A lone leucine sits between two arginines along a surface loop of tRNA (guanine-N(7)-)-methyltransferase from Myxococcia. That loop is part of the site where our binder, a nanobody, is modelled to sit.

Target sequence: MSSRRVRQHVNPLRSDLLSIDDVPRVEGPPGASLEVELGSAEAHFLMDRAVETPDRHYVGIEIRIEMVHKANREAAHRGLAGKVRSVFANISVDMPRLFAPHSVSRFFVNFPDPWFKERQHKRRVIDPSLVDDMLDALVDGGEIYVNTDIFELALDAMQALEMNPGVRNVLSPWTFLRQSVFSSRSRRERQCERDGTKIWRLAYRRA

Starting nanobody: DVQLVESGGGLVQPGGSLRLSCAASESILRGNAMAWYRQGPGEQRELVAVISSDGITIYADSVKGRFTISRDNAKNMVYLLMSNLRPEDTAVYYCNRNLIPPWGQGTQVTVSS

Here is the predicted structure of the unmutated complex.
Amino acid sequence: MSSRRVRQHVNPLRSDLLSIDDVPRVEGPPGASLEVELGSAEAHFLMDRAVETPDRHYVGIEIRIEMVHKANREAAHRGLAGKVRSVFANISVDMPRLFAPHSVSRFFVNFPDPWFKERQHKRRVIDPSLVDDMLDALVDGGEIYVNTDIFELALDAMQALEMNPGVRNVLSPWTFLRQSVFSSRSRRERQCERDGTKIWRLAYRRA
Amino acid sequence: DVQLVESGGGLVQPGGSLRLSCAASESILRGNAMAWYRQGPGEQRELVAVISSDGITIYADSVKGRFTISRDNAKNMVYLLMSNLRPEDTAVYYCNRNLIPPWGQGTQVTVSS
């Protein structure tokens, strides 16, 4: 079942998992909006986005190579290969190589894995360094959306975002958005809505 | 006063404009973001636009570039200026604080020739 060495379980003796050698630079055409999902899995959310707003470009960043391949095959099958692309990269270290400054209109982090470091140390899914990387890549007025059904992860992400002066909560400081502004839904998001499971939604805008 | 009152709806031709108004108590508006929602016939409620207490805005993609949310904190008012209206904009429009009661009765917008 493993398609690759697990990035989230970094062993100090496995330093070959720290970066990806041939990380591509990701850019949309000049003047076109680029939307990026971090941890995109099979990219179902981005494919929904491409149907909702077909005039934009969508890139998913995913460390699980089999998910990257599945996403790109499905995009091609659906006629979306020119609009939706999955890229194999490590968001913990590769973000500056992936994106030029001021090139991304929106970042999405949907239902992130609660843990991807050594078991003895709790790790934030969205930490201050990732927020800095997203900010460097965002256009002026660019947006960050985080959605999770895990409250502790939502609070960790909120703290990282609120402590950064380069982003502003679109509501009020320390406030969750209670309804998505998008008609697109990730797979887990649809399940939560059907089950009545609370989704913690964060929406921030580059200051 | 904890009530919200929406107004300014009406019948308009495609391509036309309307300005919706939302009067709300200071207790609802002070320090809080406000939003416009809409619900078309047989449809689920849709978030249209949000404005923070100090003017940060976001918009649903279906209305971006055509609608403008604004607020006047001194008058306890929130507005939605709608231009280049389309038949699919037909709905009851509601002003609310992030889905937190109270709700007003809404104001009907009908875009039809």

Every structure and every verdict on binding here comes from computation, with nothing measured. Numbering runs sequentially along each chain rather than following an antibody scheme, and all mutations are in the nanobody.

At the start, the nanobody's three binding loops, CDR1 to CDR3, meet the target between Arg168 and Arg178, with CDR2 also reaching target Arg205. The framework adds contacts alongside.

## Mutant 1: Asn32→Lys/Ser52→Met

Q: Asn32 in CDR1 grazes target Ser172, and Ser52 in CDR2 grazes target Val170 and Leu171. What happens with lysine and methionine in their places?

A: The modelled interaction gets much weaker, and the nanobody finds no reliable placement. The longer side chains may crowd the target loop, though either could be responsible.

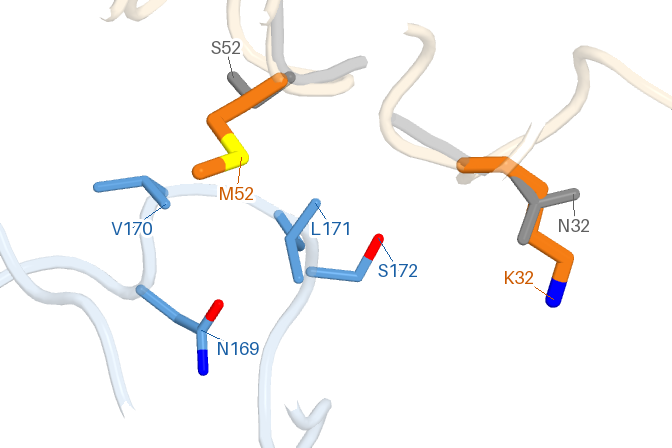
Ser52→Met and Asn32→Lys overlaid on the earlier pose, with old side chains in gray, new ones in orange and target Asn169 to Ser172 in blue. Here and below, any dashes link polar atoms that lie close in one sampled model; the discussion ignores those that don't recur across predictions.

## Mutant 2: Ala33→Leu/Asn98→Arg/Ile100→Leu

Q: Ala33 in CDR1 rests on target Leu171. In CDR3, Asn98 lies against target Leu171 and Arg178 and hydrogen-bonds to the backbone of Phe176 and Arg178, while Ile100 leans on that same arginine. How does changing all three play out?

A: It is predicted to weaken binding sharply. No dependable complex emerges, perhaps because extra bulk around Leu171 disrupts a close fit.

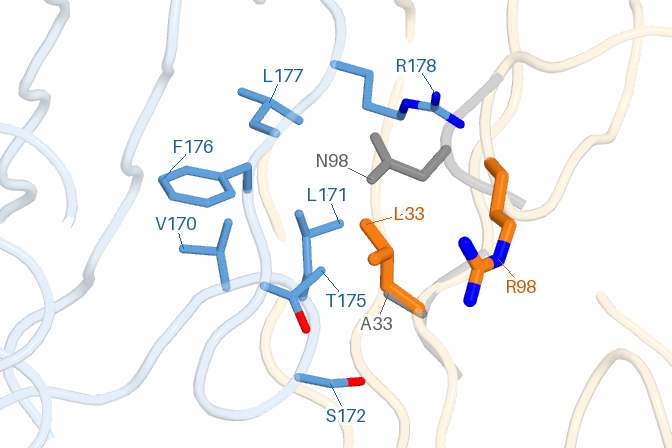
Asn98→Arg and Ala33→Leu overlaid on the earlier pose, near target Leu171, Phe176 and Arg178.

## Mutant 3: Ile100→Glu

Q: Ile100 lies against target Arg178. What does a negatively charged glutamate do here?

A: Predicted binding becomes far weaker, with no trustworthy pose. One might expect a salt bridge, and the contacts leave the result unexplained. Possibly glutamate pays more to shed water than it recovers from the arginine.

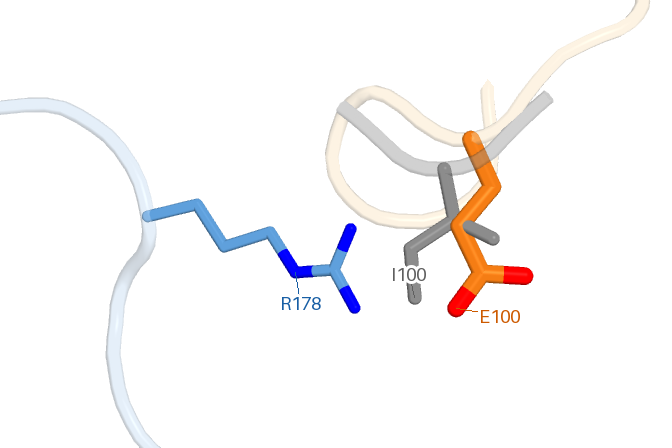
Ile100→Glu beside target Arg178.

## Mutant 4: Thr57→Ala/Leu99→Phe

Q: Thr57 in CDR2 hydrogen-bonds through its backbone to target Arg205, and Leu99 in CDR3 touches target Arg178. What comes of shrinking the first and making the second aromatic?

A: The modelled interaction weakens greatly. Ala57 keeps the backbone bond, while Phe99 shifts to target Gln179, which loses a hydrogen bond from framework Arg45 and contact with framework Leu47. That disturbance may matter, but so may the missing threonine side chain.

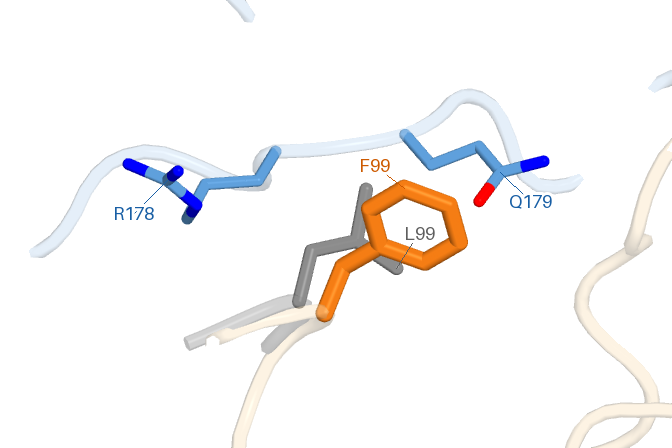
Leu99→Phe with target Arg178 and Gln179.

## Mutant 5: Gly31→Ala/Leu99→Tyr

Q: The backbone of Gly31 in CDR1 bonds to target Ser172, and Leu99 rests on target Arg178. What about alanine and tyrosine here?

A: The pair is predicted to strengthen binding, and both mutations carry forward. Ala31 keeps its bond and Tyr99 moves onto target Gln179. Nanobody Arg45 again loses a hydrogen bond, but the backbone of Asn98 gains one to Arg178. A better seated CDR3 could explain the gain, though neither mutation can claim it alone.

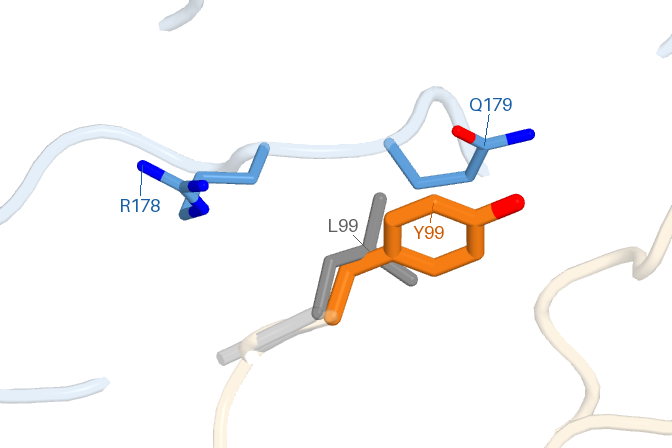
Leu99→Tyr with target Arg178 and Gln179.

## Mutant 6: Ile100→Thr

Q: Ile100 still leans on target Arg178. How does threonine, similarly branched but polar, compare?

A: Predicted binding is about level with the best design so far, so isoleucine stays. Thr100 hydrogen-bonds to Arg178, while nanobody Asn98 loses its newly gained backbone bond. The two effects may cancel.

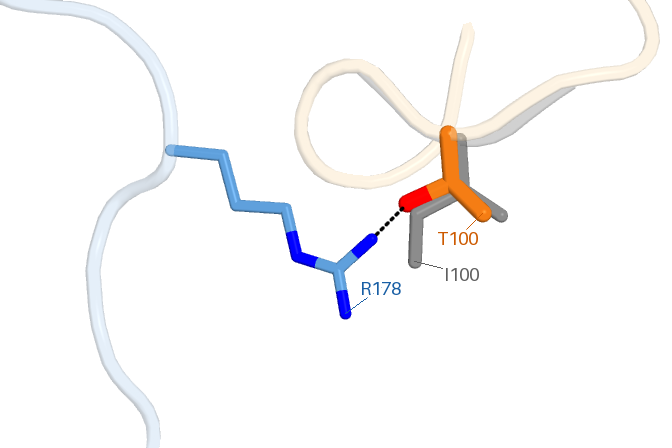
Ile100→Thr next to target Arg178.

## Mutant 7: Ile56→Pro/Thr57→Val

Q: Ile56 in CDR2 sits against target Arg168 and Arg205, and the Thr57 backbone bonds to the latter. What do proline and valine do to this stretch?

A: They leave the modelled interaction much weaker, without a credible bound arrangement. Proline restricts the backbone and could distort its approach to Arg205, but valine's share is unknown.

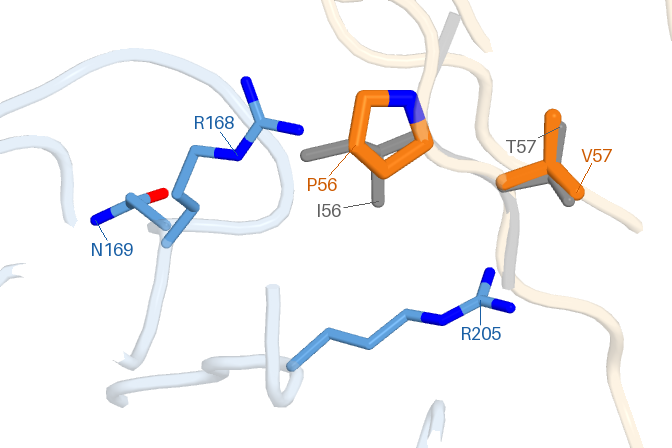
Ile56→Pro and Thr57→Val overlaid on the earlier pose, by target Arg168, Asn169 and Arg205.

## Mutant 8: Asn98→Asp/Ile100→Glu

Q: Asn98 bonds to the target backbone at Phe176 and Arg178, and Ile100 touches Arg178. What if both become acidic?

A: Binding is predicted to weaken severely, and no pose is convincing. Glu100 had a similar effect by itself in an earlier design, so this says little about Asp98.

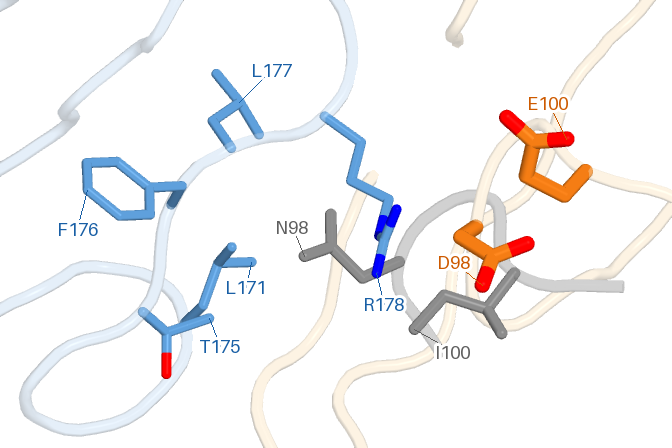
Asn98→Asp and Ile100→Glu near target Leu171, Phe176 and Arg178.

## Mutant 9: Tyr99→Asn

Q: Tyr99 lies against target Gln179. What follows when a small amide replaces its ring?

A: The modelled interaction gets stronger, and Asn99 joins Ala31 in the best design so far. The asparagine only brushes target Arg178 and Gln179, so new contacts don't explain the gain. A small polar residue may simply be easier to accommodate here.

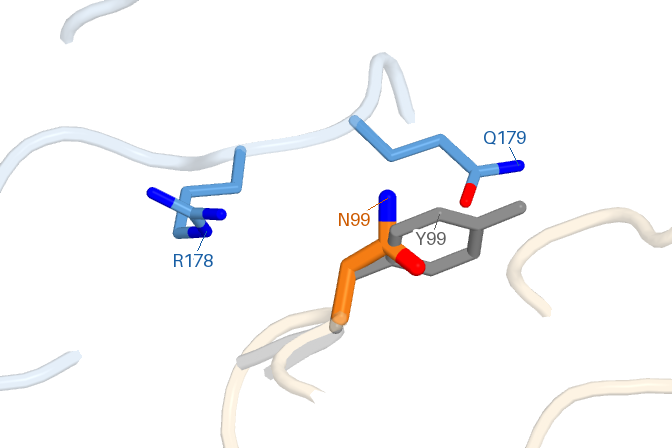
Tyr99→Asn beside target Arg178 and Gln179.

## Mutant 10: Asn98→Tyr/Asn99→Tyr

Q: Asn98 touches target Leu171 and bonds to the loop's backbone, while Asn99 skims target Arg178 and Gln179. How do two tyrosines fare?

A: Predicted binding weakens steeply, and the complex cannot be placed with confidence. Tyr99 was compatible with a bound pose before, so suspicion falls on Tyr98, whose ring is unlikely to reproduce the amide's hydrogen bonds.

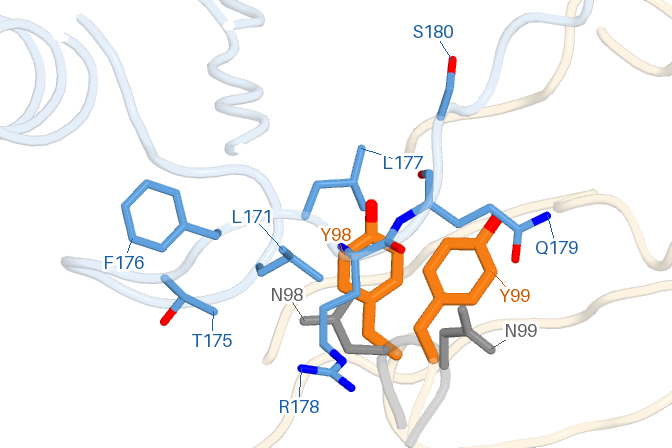
Asn98→Tyr and Asn99→Tyr overlaid on the earlier pose, near target Leu171, Phe176, Arg178 and Gln179.

## Mutant 11: Ala33→Tyr/Asn98→Phe/Ile100→Glu

Q: Ala33 and Asn98 share target Leu171, while Asn98 and Ile100 share target Arg178. What is the effect of two aromatic rings and an acid?

A: The result is a far weaker modelled interaction, with no reliable structure to inspect. The rings may crowd Leu171, although Glu100 alone could account for the loss.

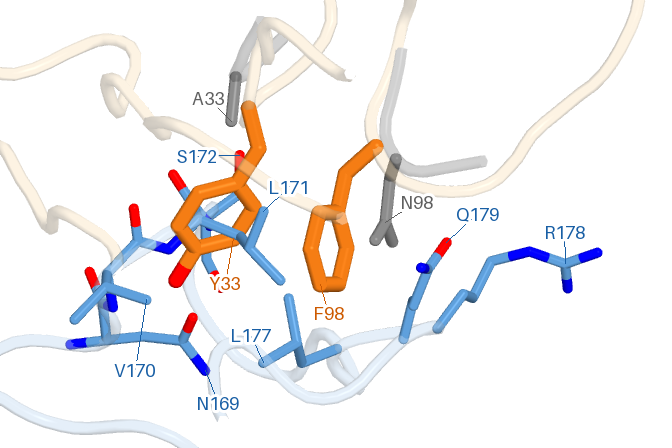
Asn98→Phe and Ala33→Tyr overlaid on the earlier pose, around target Val170, Leu171 and Arg178.

## Mutant 12: Leu29→Phe/Ser53→Tyr/Ile56→Leu

Q: Leu29 in CDR1 has no lasting target contact. In CDR2, Ser53 grazes target Leu171, and Ile56 meets target Arg168 and Arg205. Where does this trio of mutations lead?

A: It is predicted to strengthen binding, and all three are kept. Leu56 retains both arginines and adds target Val170. Nearby, nanobody Val50 now meets Leu171 and nanobody Ile58 reaches Arg205. Phe29 and Tyr53 add no contacts, so snugger CDR2 packing is a plausible reason, though no single mutation is isolated.

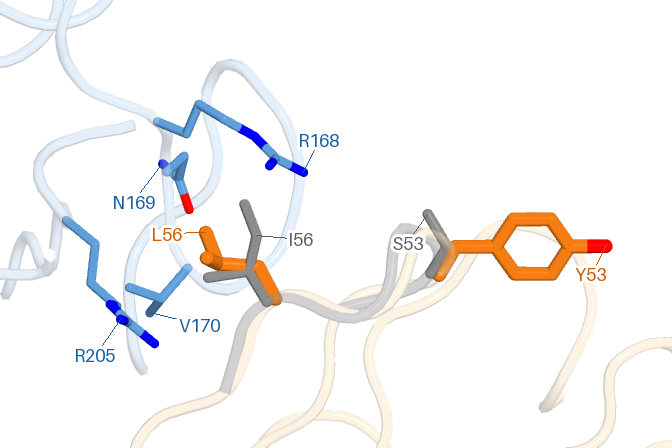
Ile56→Leu and Ser53→Tyr with target Arg168, Val170 and Arg205.

## Mutant 13: Ser52→Asp/Ile58→Val

Q: Ser52 lightly touches target Arg168, Val170 and Leu171, and Ile58 rests on target Val170 and Arg205. What happens when the first gains a charge and the second loses a carbon?

A: The modelled interaction gets much weaker. Asp52 forms a salt bridge with Arg168, but Val58 no longer reaches Arg205. Nanobody Val50 and Asn98 also come off Leu171, and Leu56 off Val170. The lost packing seems to outweigh the new charge pair.

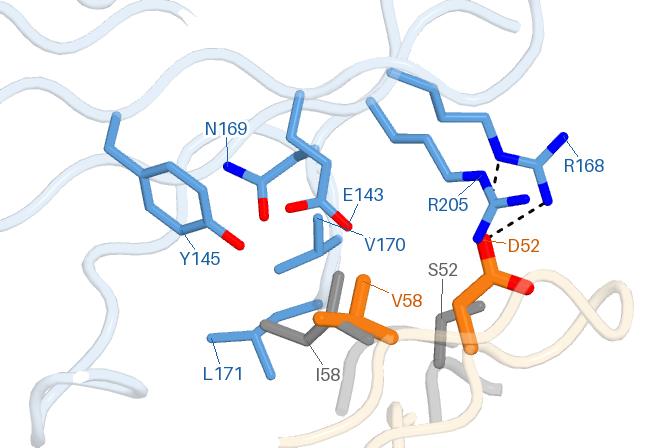
Ile58→Val and Ser52→Asp among target Arg168, Val170, Leu171 and Arg205.

## Mutant 14: Asn98→Ser

Q: Asn98 nestles against target Leu171 and Arg178 and bonds to the backbone of Phe176 and Arg178. How does a shorter polar side chain do?

A: This single mutation is predicted to weaken binding drastically, leaving no dependable pose. Serine's hydroxyl probably lacks the reach and geometry to replace the amide.

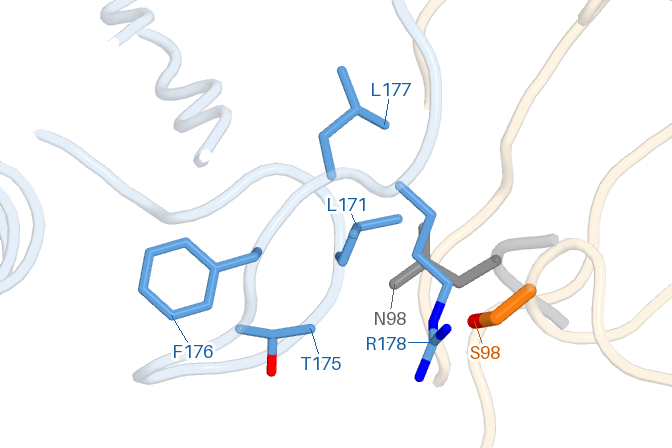
Asn98→Ser near target Leu171 and Thr175 to Arg178.

## Mutant 15: Ser52→Arg

Q: Ser52 makes only glancing contact with target Arg168, Val170 and Leu171. What does a long, positive arginine bring?

A: Predicted binding weakens. Arg52 lies against Val170 and Leu171 and bonds to the backbone of target Asn169, but it puts a positive charge near Arg168. Nanobody Val50 loses Leu171, and Ile58 loses target Arg205. Crowding and repulsion may both contribute.

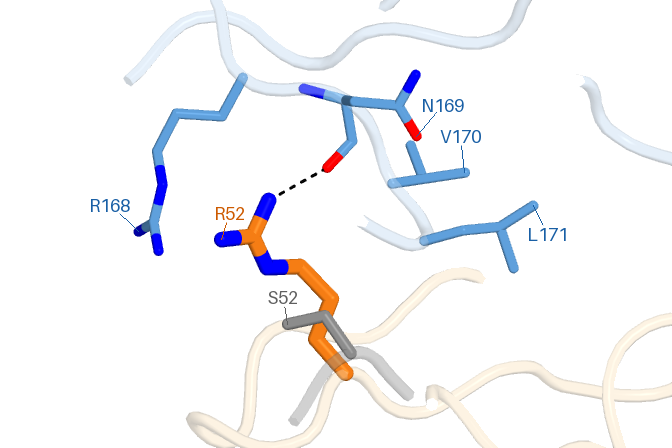
Ser52→Arg beside target Arg168 to Leu171.

## Mutant 16: Ser52→Gln

Q: What if the same serine, at the fringe of target Arg168, Val170 and Leu171, becomes an uncharged glutamine?

A: Again the modelled interaction gets weaker. Gln52 hydrogen-bonds to Arg168 and the target backbone at Asn169 and Leu171, and presses against Val170 and Leu171. Nanobody Ile58 gains target Glu143, while Val50 loses Leu171. These mostly added contacts don't explain the decline, but a long side chain may be costly to fit here.

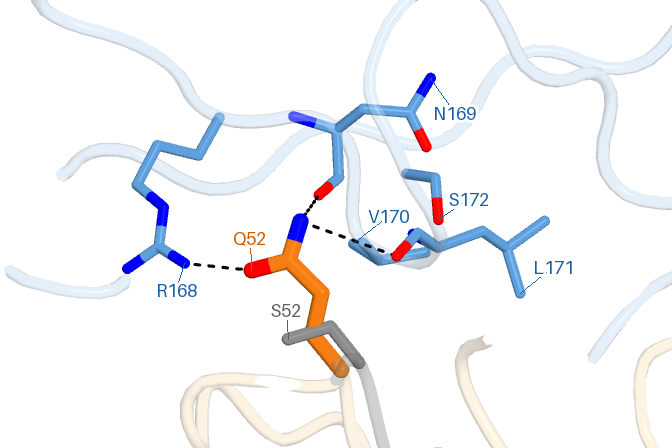
Ser52→Gln beside target Arg168 to Ser172.

## Mutant 17: Asn98→Asp

Q: Asn98 touches target Leu171 and bonds to target Phe176 and Arg178. How does aspartate, nearly the same shape, perform by itself?

A: It is predicted to weaken binding, though less than serine does. Asp98 keeps its links to Arg178 but loses Leu171 and the bond to the Phe176 backbone. Shape apparently preserves part of the fit, while the rest may need the amide's hydrogen-bond donor.

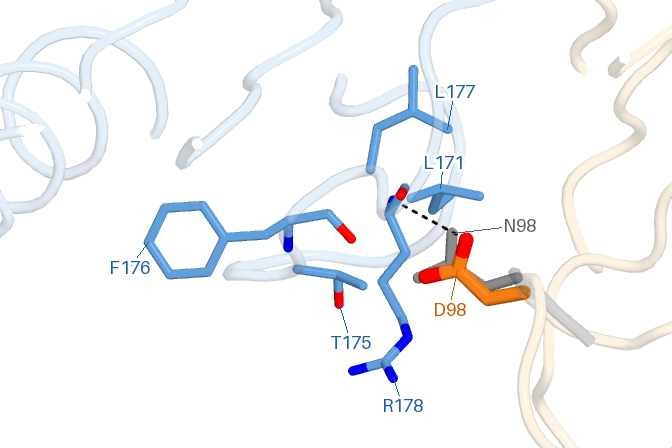
Asn98→Asp with target Leu171, Phe176 and Arg178.

## Mutant 18: Ser52→Asn/Leu56→Met/Tyr59→Leu

Q: Ser52 skims the target loop, Leu56 covers target Arg168, Val170 and Arg205, and Tyr59 in CDR2 grazes target Arg106 and Val181. What do these three mutations add up to?

A: The modelled interaction is essentially unchanged, and none is kept. Asn52 settles on target Leu171 as nanobody Val50 leaves it, Met56 and Leu59 preserve their predecessors' contacts, and the backbone of nanobody Asn99 gains a bond to target Arg178. Gains and losses may balance.

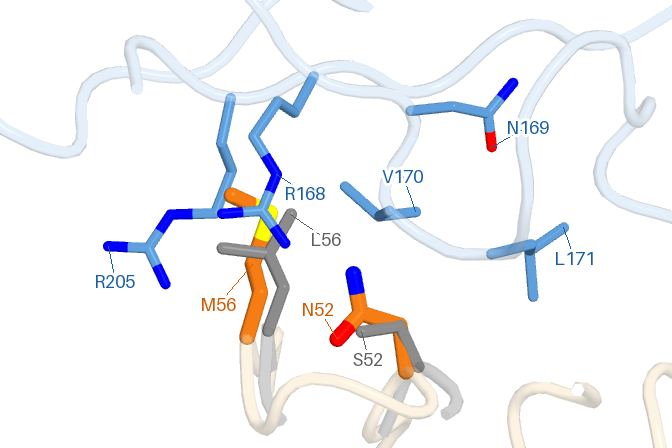
Leu56→Met and Ser52→Asn with target Arg168, Val170, Leu171 and Arg205.

## What this target wants

The best design overall is mutant 12, which carries Leu29→Phe/Gly31→Ala/Ser53→Tyr/Ile56→Leu/Leu99→Asn relative to the start. Its interface is confidently modelled, and its predicted binding is much stronger than the original's.

Final nanobody: DVQLVESGGGLVQPGGSLRLSCAASESIFRANAMAWYRQGPGEQRELVAVISYDGLTIYADSVKGRFTISRDNAKNMVYLLMSNLRPEDTAVYYCNRNNIPPWGQGTQVTVSS

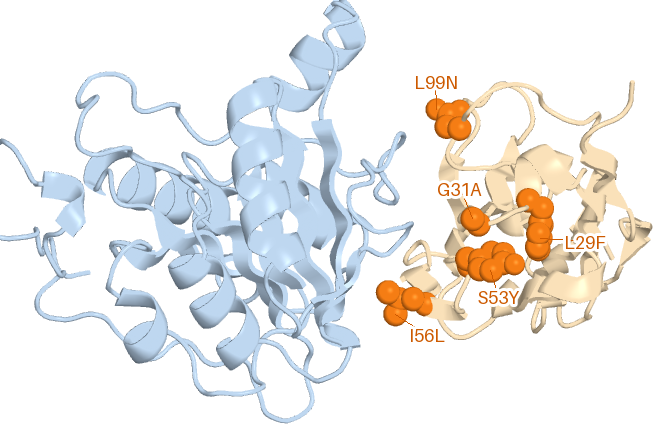
The whole final complex, with the target in pale blue, the nanobody in pale orange and side chains that differ from the start as orange spheres.

The predictions favor asparagine at nanobody position 98, where a compact, neutral amide bonds to the target backbone at Phe176 and Arg178. Next door, they prefer asparagine to tyrosine at 99 and accept isoleucine or threonine at 100.

They also favor nonpolar cover for the target loop: Ala33 and Val50 on target Leu171, with Leu56 and Ile58 across target Val170 and Arg205. Around this core, the best design retains a backbone bond from Thr57 to target Arg205, and salt bridges from Asp54 to target Arg168 and from Asp61 to target Arg49, Arg56 and Arg106. Neither aspartate is mutated here, so their worth is untested.

The predictions disfavor long side chains at 52, where serine suffices, and every replacement tried at 98. Bulk at 33 and proline at 56 look risky, though they appear only alongside other mutations. Despite the site's many arginines, every mutant that adds an acid at 52, 98 or 100 has weaker predicted binding, so close packing and backbone hydrogen bonds look like better guides here than charge alone.